# Designing a minibinder for the bacterial phosphohistidine phosphatase SixA

Target sequence: MTEAVTDMRKLFLLRHAKSSWDDPSSEDFDRPLNGRGRKDAKRMGRHMAEQGFRPGIALVSAAARTVATWELIEPHLEGVPVAIEEELYEAGKSRLLDRLRRMDEHMDSVLLVGHNPGIGRLAEVLVDHHGDPALLAELAAKFPTGALAEIGLDIGHWGELEAGRGRLLSFVRPKDLETASPVADSAL

Starting binder sequence: MTPEEAYEKWREIRRAANKFFLEGYRLLQAAGASQEELREFKKERRRAVRALRKVRRILRKQL

Predicted structure:
Amino acid sequence: MTEAVTDMRKLFLLRHAKSSWDDPSSEDFDRPLNGRGRKDAKRMGRHMAEQGFRPGIALVSAAARTVATWELIEPHLEGVPVAIEEELYEAGKSRLLDRLRRMDEHMDSVLLVGHNPGIGRLAEVLVDHHGDPALLAELAAKFPTGALAEIGLDIGHWGELEAGRGRLLSFVRPKDLETASPVADSAL
Amino acid sequence: MTPEEAYEKWREIRRAANKFFLEGYRLLQAAGASQEELREFKKERRRAVRALRKVRRILRKQL
């Protein structure tokens, strides 16, 4: 299904870009992106703009690396409001689900910028077996730093969000963007 | 107050700041603010986020 008249909501899951290990005295919360991570985040922002991936709001973990990832994407997503929340820092799957269930019902789509394993586990639980088998296999193998999952949600209200209600529409890793990705996925 | 209670109070303050910047951004958009005005507001948000992170760092040392 190339477009989703039946898709009521959309979720974008982004794992923060590659971070630096250069300062061992820094707390994990404060670790910055490295040079490759900054380059990848900018490229992902351009990709999202090119694909028309424009969420109604971004939910961003308050860690330095997730905030920096968002800040490098934000110029490409003109007008998207952001909520920067400490509760998302290293949140597990269940906490992420609970947060999404509390979304404003006027929001048709959400970008969540977070951390593994919570992001990866959430993606797998939501999509279950729904989507292109090749994309599902890539998702199950690894959710790398800087990767973006696009999930169509078969829900009329955010409070209905639960396991199996998603369908994996696309999964893009930074390495995929080094060699132009031809597939545009559509409908919001 | 215990260090844990102080940290929880800081989280309340952070949530309030987050709401201020989210709602402020939406109000500026609704009022037709220019792209430059929105960029300046985002600049102030970035400054506030960094300041809040500094406070968190201090309070975490007491846990």
């Amino acid at each position: 299904m190339t477009e989703a008249v039946t898709d009521m909501r959309k979720l974008f899951l982004l794992r923060h870009a590659k971070s630096s290990w250069d300062d061992p005295s820094s707390e994990d919360f404060d670790r910055p992106l490295n040079g490759r991570g900054r380059k990848d985040a900018k490229r992902m922002g351009r990709h999202m703009a090119e694909q028309g991936f424009r969420p109604g709001i971004a939910l961003v973990s308050a860690a330095a690396r997730t905030v920096a990832t968002w800040e490098l994407i934000e110029p490409h997503l003109e007008g998207v409001p952001v909520a920067i929340e400490e509760e998302l820092y290293e949140a597990g799957k269940s906490r992420l689900l609970d947060r999404l269930r509390r979304m404003d019902e006027h929001m048709d789509s959400v970008l969540l910028v977070g951390h593994n394993p919570g992001i990866g586990r959430l993606a797998e639980v939501l999509v279950d077996h729904h989507g292109d088998p090749a994309l599902l296999a890539e998702l199950a193998a690894k959710f790398p730093t800087g990767a973006l999952a696009e999930i169509g949600l078969d829900i009329g209200h955010w409070g209905e969000l639960e396991a199996g209600r998603g369908r994996l529409l696309s999964f893009v890793r930074p390495k995929d963007l080094e060699t132009a990705s031809p597939v545009a996925d559509s409908a919001l | 107050m215990t260090p844990e209670e102080a940290y929880e109070k800081w989280r309340e303050i952070r949530r309030a700041a987050n709401k201020f910047f989210l709602e402020g951004y939406r109000l500026l958009q609704a009022a037709g603010a220019s792209q430059e005005e929105l960029r300046e507001f985002k600049k102030e948000r970035r400054r506030a986020v960094r300041a809040l992170r500094k406070v968190r760092r201090i309070l975490r040392k007491q846990l």

Every structure and binding effect described here is a computational prediction, not a measurement.

## The face of binder helix 1

The starting design is the first reference. Its Tyr7 hydrogen-bonds to target Glu86, Arg11 grazes target Glu86 and Glu87, and Arg50 has no stable partner. Would it bind better or worse after p.Tyr7Asn + p.Arg11Ala + p.Arg50Lys?

Far worse, by prediction, and no reliable binding arrangement emerges. Shortening two side chains that face the glutamates may be responsible, but the three mutations cannot be separated.

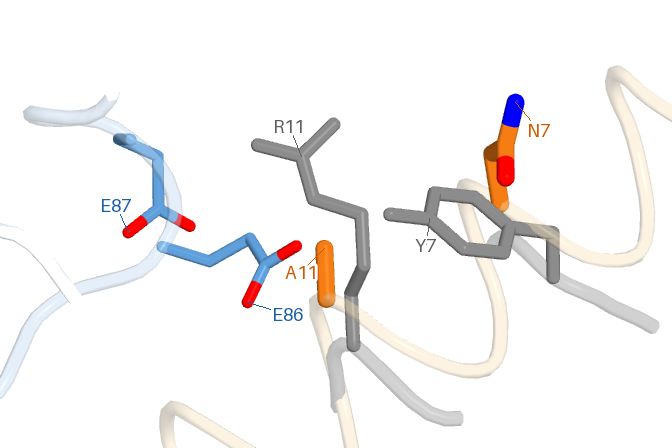
The p.Arg11Ala + p.Tyr7Asn sites beside target Glu86 and Glu87, with old side chains gray, new ones orange and target residues blue. Here and below, any dashes link polar atoms that lie close in one sampled model; the text follows the consensus of the predictions, so the two can differ.

Binder Arg15 forms a salt bridge with target Glu87. Asn18 lies against target Ala83 and Ile84, hydrogen-bonding to the latter's backbone, and Leu22 rests on target Ile57 and Pro81. True or false: p.Arg15Thr + p.Asn18Val + p.Leu22Asp would boost affinity.

False; predicted affinity falls sharply, and the binder cannot be placed with confidence. Plausibly, valine's inability to hydrogen-bond through its side chain, aspartate's charge on a nonpolar patch and the missing arginine all contribute.

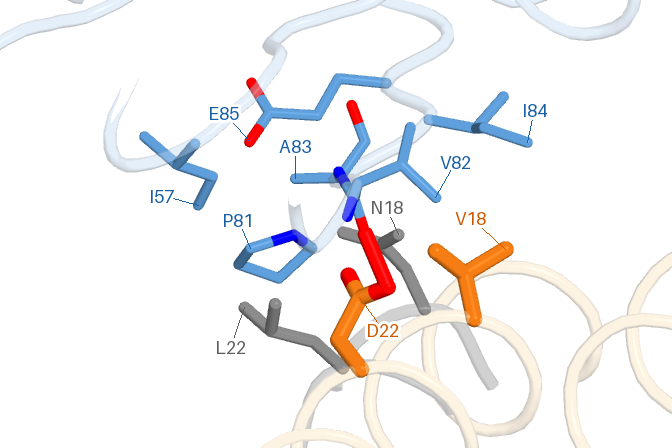
The p.Asn18Val + p.Leu22Asp sites with target Ile57 and Pro81 through Glu85.

## Arginines facing acidic patches

On binder helix 2, Arg57 makes a salt bridge with target Asp30. Would the p.Arg57Met variant be preferred over the reference?

Yes, it is predicted to bind better and becomes the reference. Met57 lies against target Asp30, and binder Arg56 switches a salt bridge from target Glu86 to Asp30. Among other shifts, binder Tyr7 loses its hydrogen bond while Arg11 settles against target Glu86. The Arg57 bridge seems dispensable, perhaps because its neighbor takes over.

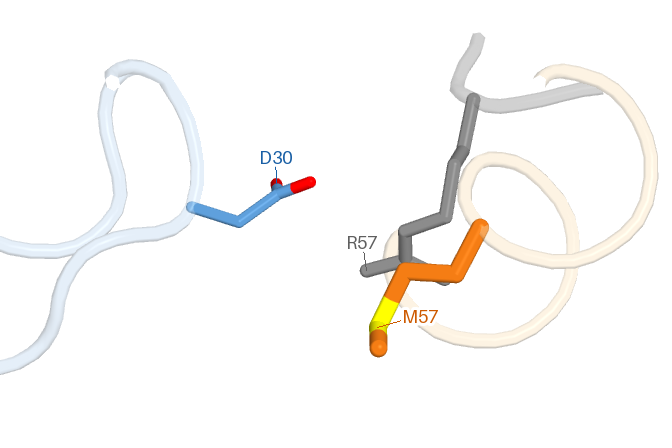
The p.Arg57Met site beside target Asp30.

Binder Arg39 has no lasting contact, while Arg45 pairs with target Glu74 and touches Val82. Binder Arg53 pairs with target Asp30, touches Ala64 and hydrogen-bonds to the Ala62 backbone. Would binding be better or worse after p.Arg39Glu + p.Arg45Lys + p.Arg53Tyr?

Much worse, the prediction says, with no dependable complex. Replacing the two engaged arginines is the likely cause, though their shares are unknown.

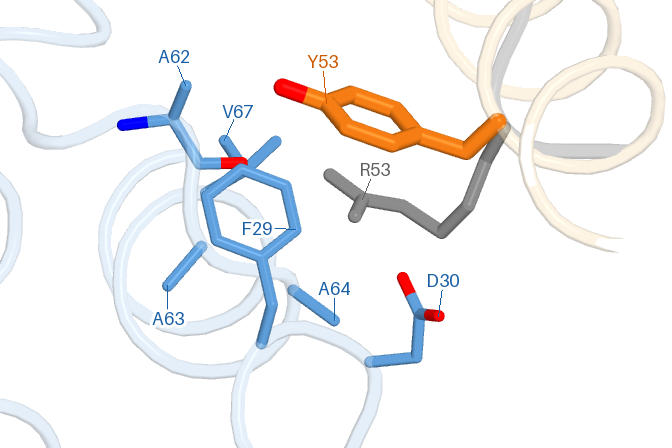
The p.Arg53Tyr mutation overlaid on the earlier pose, near target Phe29, Asp30, Ala62 and Ala64.

Binder Arg11 leans on target Glu86 and forms a salt bridge with it. True or false: p.Arg11Glu would raise affinity.

False; computed affinity drops steeply, and the binder finds no convincing position. The mutation puts a negative charge beside another, probably turning attraction into repulsion.

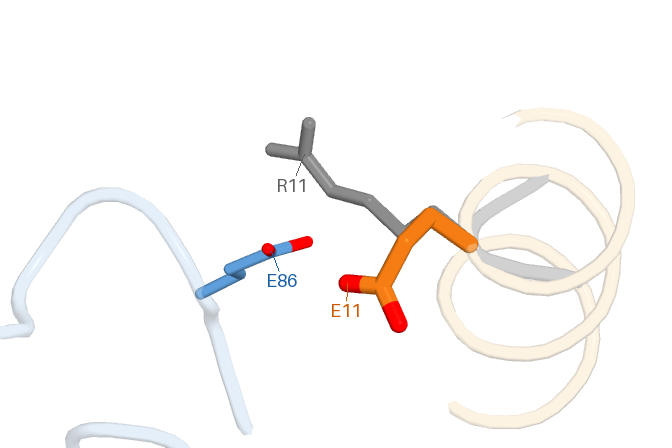
The p.Arg11Glu mutation overlaid on the earlier pose, beside target Glu86.

While binder Arg11 pairs with target Glu86, Leu22 touches target Ala83. Binder Arg56 bridges to target Glu27 and Asp30 and lies on Phe29. Would p.Arg11Lys + p.Leu22Phe + p.Arg56Ser be preferred for engaging the target?

No, the reference is predicted to bind far better, and the variant's placement is uncertain. Serine is presumably too short to replace Arg56, and phenylalanine may crowd the target's strand, but no mutation is isolated.

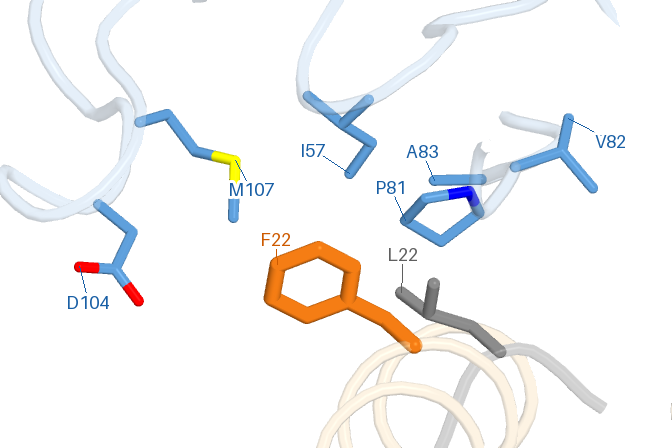
The p.Leu22Phe site among target Ile57, Pro81, Ala83 and Met107.

Binder Arg14 touches target Phe29 and pairs with Glu86. Binder Arg26 only brushes target Ile57, Pro81 and Met107, and Arg56 holds its two salt bridges. Would binding be better or worse after p.Arg14Asn + p.Arg26Trp + p.Arg56Asn?

Far worse, as modelled, leaving no trustworthy contacts to inspect. Removing three positive charges may weaken attraction to this acidic surface, although tryptophan's bulk could also matter.

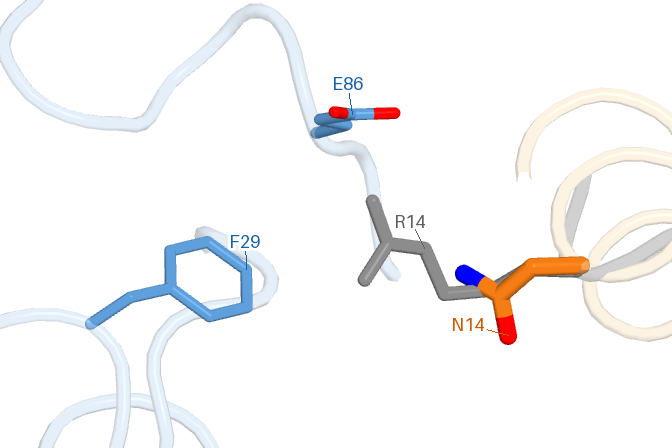
The p.Arg14Asn mutation overlaid on the earlier pose, with target Phe29 and Glu86.

Binder Arg53 reaches target Asp30, Ala64 and the Ala62 backbone at once. True or false: p.Arg53Lys would strengthen binding.

False; predicted affinity goes down greatly, with no well-defined complex. Since lysine keeps the charge, the site probably depends on arginine's reach and its flat guanidinium group, which can donate several hydrogen bonds.

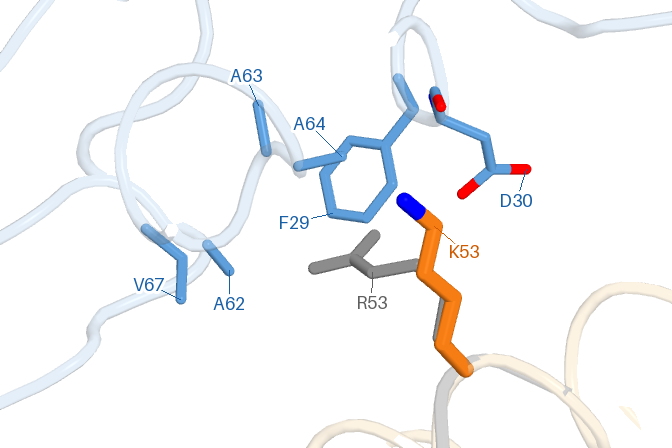
The p.Arg53Lys mutation overlaid on the earlier pose, near target Phe29, Asp30, Ala62 and Ala64.

Binder Arg60 lies against target Glu27 in a salt bridge. Would the p.Arg60Lys variant be favored over the reference?

Yes, it is expected to bind better and becomes the reference. Lys60 makes the same contacts, so they do not explain the gain. The same swap evidently fares very differently at binder positions 53 and 60.

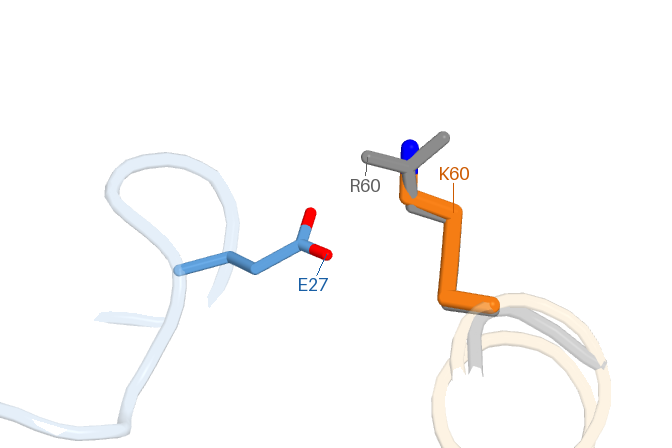
The p.Arg60Lys site beside target Glu27.

## Around target Ile84 and Trp70

Binder Arg14 contacts target Phe29 and Glu86, Arg45 touches target Val82, and Arg46 touches target Glu71. The latter two arginines also pair with target Glu74. Would binding be better or worse after p.Arg14Phe + p.Arg45Gln + p.Arg46Tyr?

Better, by prediction, and all three carry forward. Phe14 covers target Ala62 and Ile84, while Gln45 hydrogen-bonds to the target's Val82 backbone and touches Ile84. Tyr46 hydrogen-bonds to target Trp70 and Glu74 and fits against both, plus Glu71 and Ile84. Binder Arg15 moves its salt bridge from target Glu86 to Glu87, and binder Asn18 and Leu22 lose some packing. Together, enclosing the nonpolar Ile84 and adding hydrogen bonds seem to outweigh three lost salt bridges.

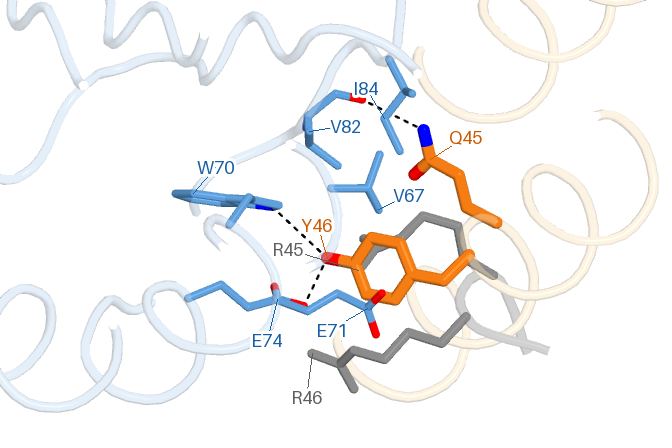
The p.Arg46Tyr + p.Arg45Gln sites with target Trp70, Glu71, Glu74, Val82 and Ile84.

Binder Phe14 now sits on target Ala62 and Ile84. True or false: p.Phe14Val would increase affinity.

False; modelled affinity goes down. Val14 only skims target Ile84 and Glu86, and binder Gln45 loses its contact with Ile84. Both side chains are hydrophobic, so the ring's size and reach probably matter.

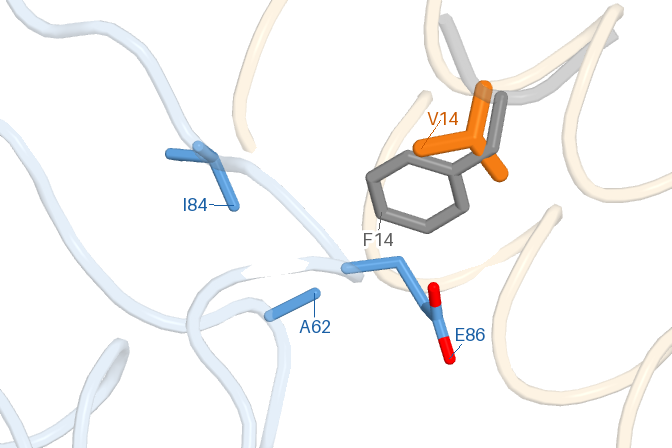
The p.Phe14Val site with target Ala62, Ile84 and Glu86.

Binder Asn18 touches target Ala83 and hydrogen-bonds to the Ile84 backbone. Binder Gln29 bonds to the target's Gly79 backbone, and Met57 now only grazes target Asp30. Would p.Asn18Ser + p.Gln29Asn + p.Met57Arg be preferred over the reference?

Yes, it is computed to bind better and takes over as the reference. Ser18 keeps the backbone bond, Asn29 has no stable partner, and the restored Arg57 hardly reaches Asp30. Elsewhere, binder Phe14 gains contact with target Glu86, Arg39 pairs with target Glu78, and Tyr25 leaves target Val80. The benefit may be indirect, and no single mutation can claim it.

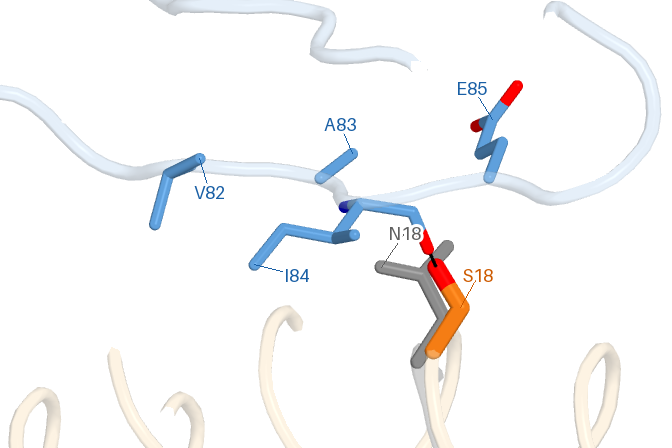
The p.Asn18Ser site beside target Val82 through Glu85.

## Around target Phe29 and Ala62

Binder Arg11 pairs with target Glu86, and Tyr46 contacts target Trp70, Glu71 and Ile84. Binder Arg53 lies against target Phe29 and Ala64 and bonds to the Ala62 backbone. Would binding be better or worse after p.Arg11Tyr + p.Tyr46Ile + p.Arg53Tyr?

Much worse, according to the prediction. Tyr53 preserves the arginine's contacts, but Tyr11 touches Glu86 without a salt bridge, and Ile46 loses Trp70 and scarcely meets the target. Binder Gln45 also loses its backbone bond. These contacts suggest damage at positions 11 and 46, without clearing Tyr53.

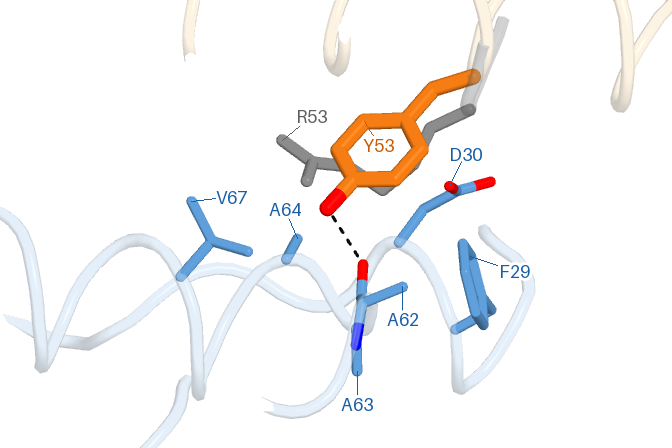
The p.Arg53Tyr site among target Phe29, Asp30, Ala62 and Ala64.

Binder Tyr25 rests on target Pro81. Arg53 and Arg56 both touch target Phe29, with Arg53 also bonding to the target's backbone. True or false: p.Tyr25Leu + p.Arg53Trp + p.Arg56Phe would boost affinity.

False; predicted affinity falls a long way, and the binder shifts position. Trp53 meets target Phe29, Glu86 and Tyr89, Phe56 meets target Glu86, and Leu25 just brushes target Val82. Despite some new contacts, binder Phe14 leaves target Ile84, and the Ala62 bond is gone. The bulky rings may be pushing the helices out of place.

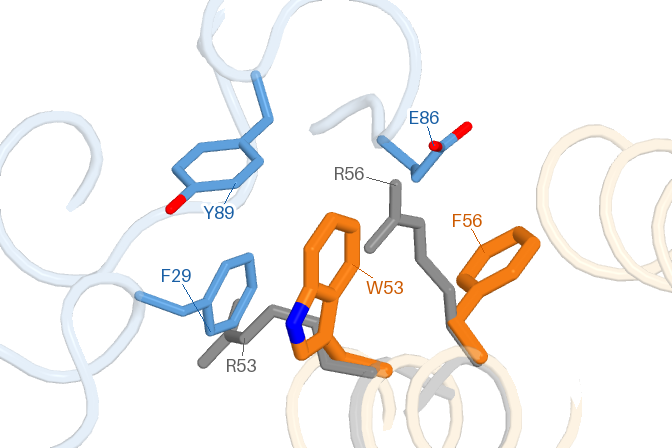
The p.Arg53Trp + p.Arg56Phe sites with target Phe29, Glu86 and Tyr89, the old binder overlaid on the new pose.

Binder Arg11 and Arg26 pair with target Glu86 and Asp104 respectively, while Arg53 engages target Phe29, Ala62 and Ala64. Would p.Arg11Pro + p.Arg26Thr + p.Arg53Val be preferred for engaging the target?

No, the reference is expected to bind far better. Pro11 hardly reaches the target, Thr26 has no lasting contact, and Val53 keeps only Phe29. Binder Arg56 gains a bridge to target Glu86, but Phe14 and Gln45 both leave target Ile84. The lost polar contacts probably hurt, and proline may also distort helix 1.

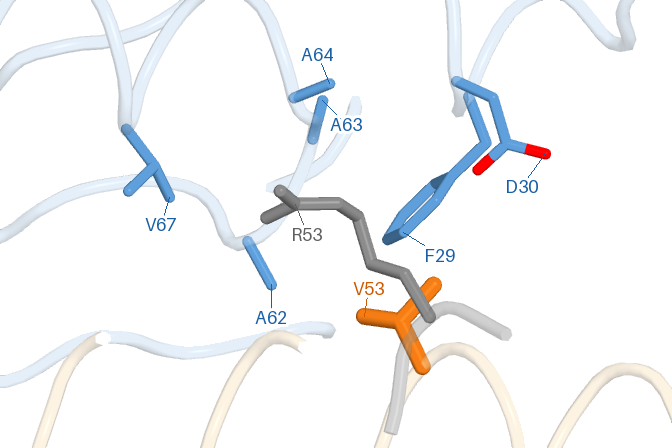
The p.Arg53Val site among target Phe29, Asp30, Ala62 and Ala64.

## The whole interface

The best design carries p.Arg14Phe + p.Asn18Ser + p.Gln29Asn + p.Arg45Gln + p.Arg46Tyr + p.Arg60Lys. It is predicted to bind far better than the start, with a confidently modelled interface.

Its sequence: MTPEEAYEKWREIFRAASKFFLEGYRLLNAAGASQEELREFKKEQYRAVRALRKVRRILKKQL

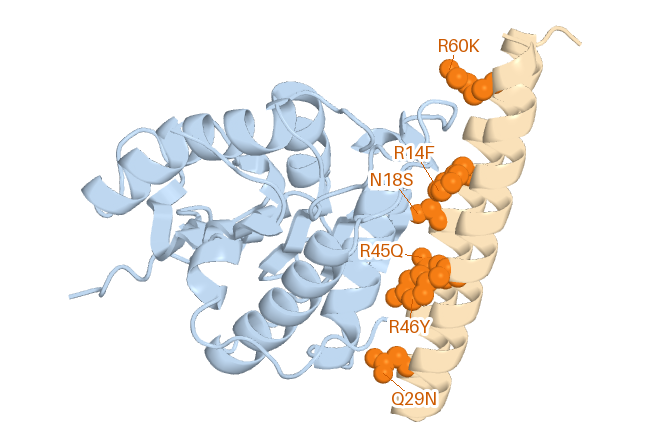
The final complex, with the target pale blue, the binder pale orange and side chains that differ from the start as orange spheres.

The predictions favor a binder that surrounds target Ile84, using a large ring at position 14, Val49, and a tyrosine at 46 that also hydrogen-bonds to target Trp70. Neutral polar side chains at binder positions 18 and 45 bond to the target strand's backbone, while Leu22 and Tyr25 cover target Ile57 and Pro81.

Around this center, they favor well-placed positive charges. The clearest cases are binder Arg11, facing target Glu86, and Arg53, reaching the target's Ala62 backbone. Binder Arg15, Arg26, Arg39, Lys42 and Arg50 add salt bridges, though none is tested alone.

The predictions argue against an acid at binder position 11, lysine at 53 and a small side chain such as valine at 14. On the weaker evidence of combined mutations, they also discourage aspartate at 22, proline in helix 1, isoleucine at 46 and other replacements of Arg53 or Arg56.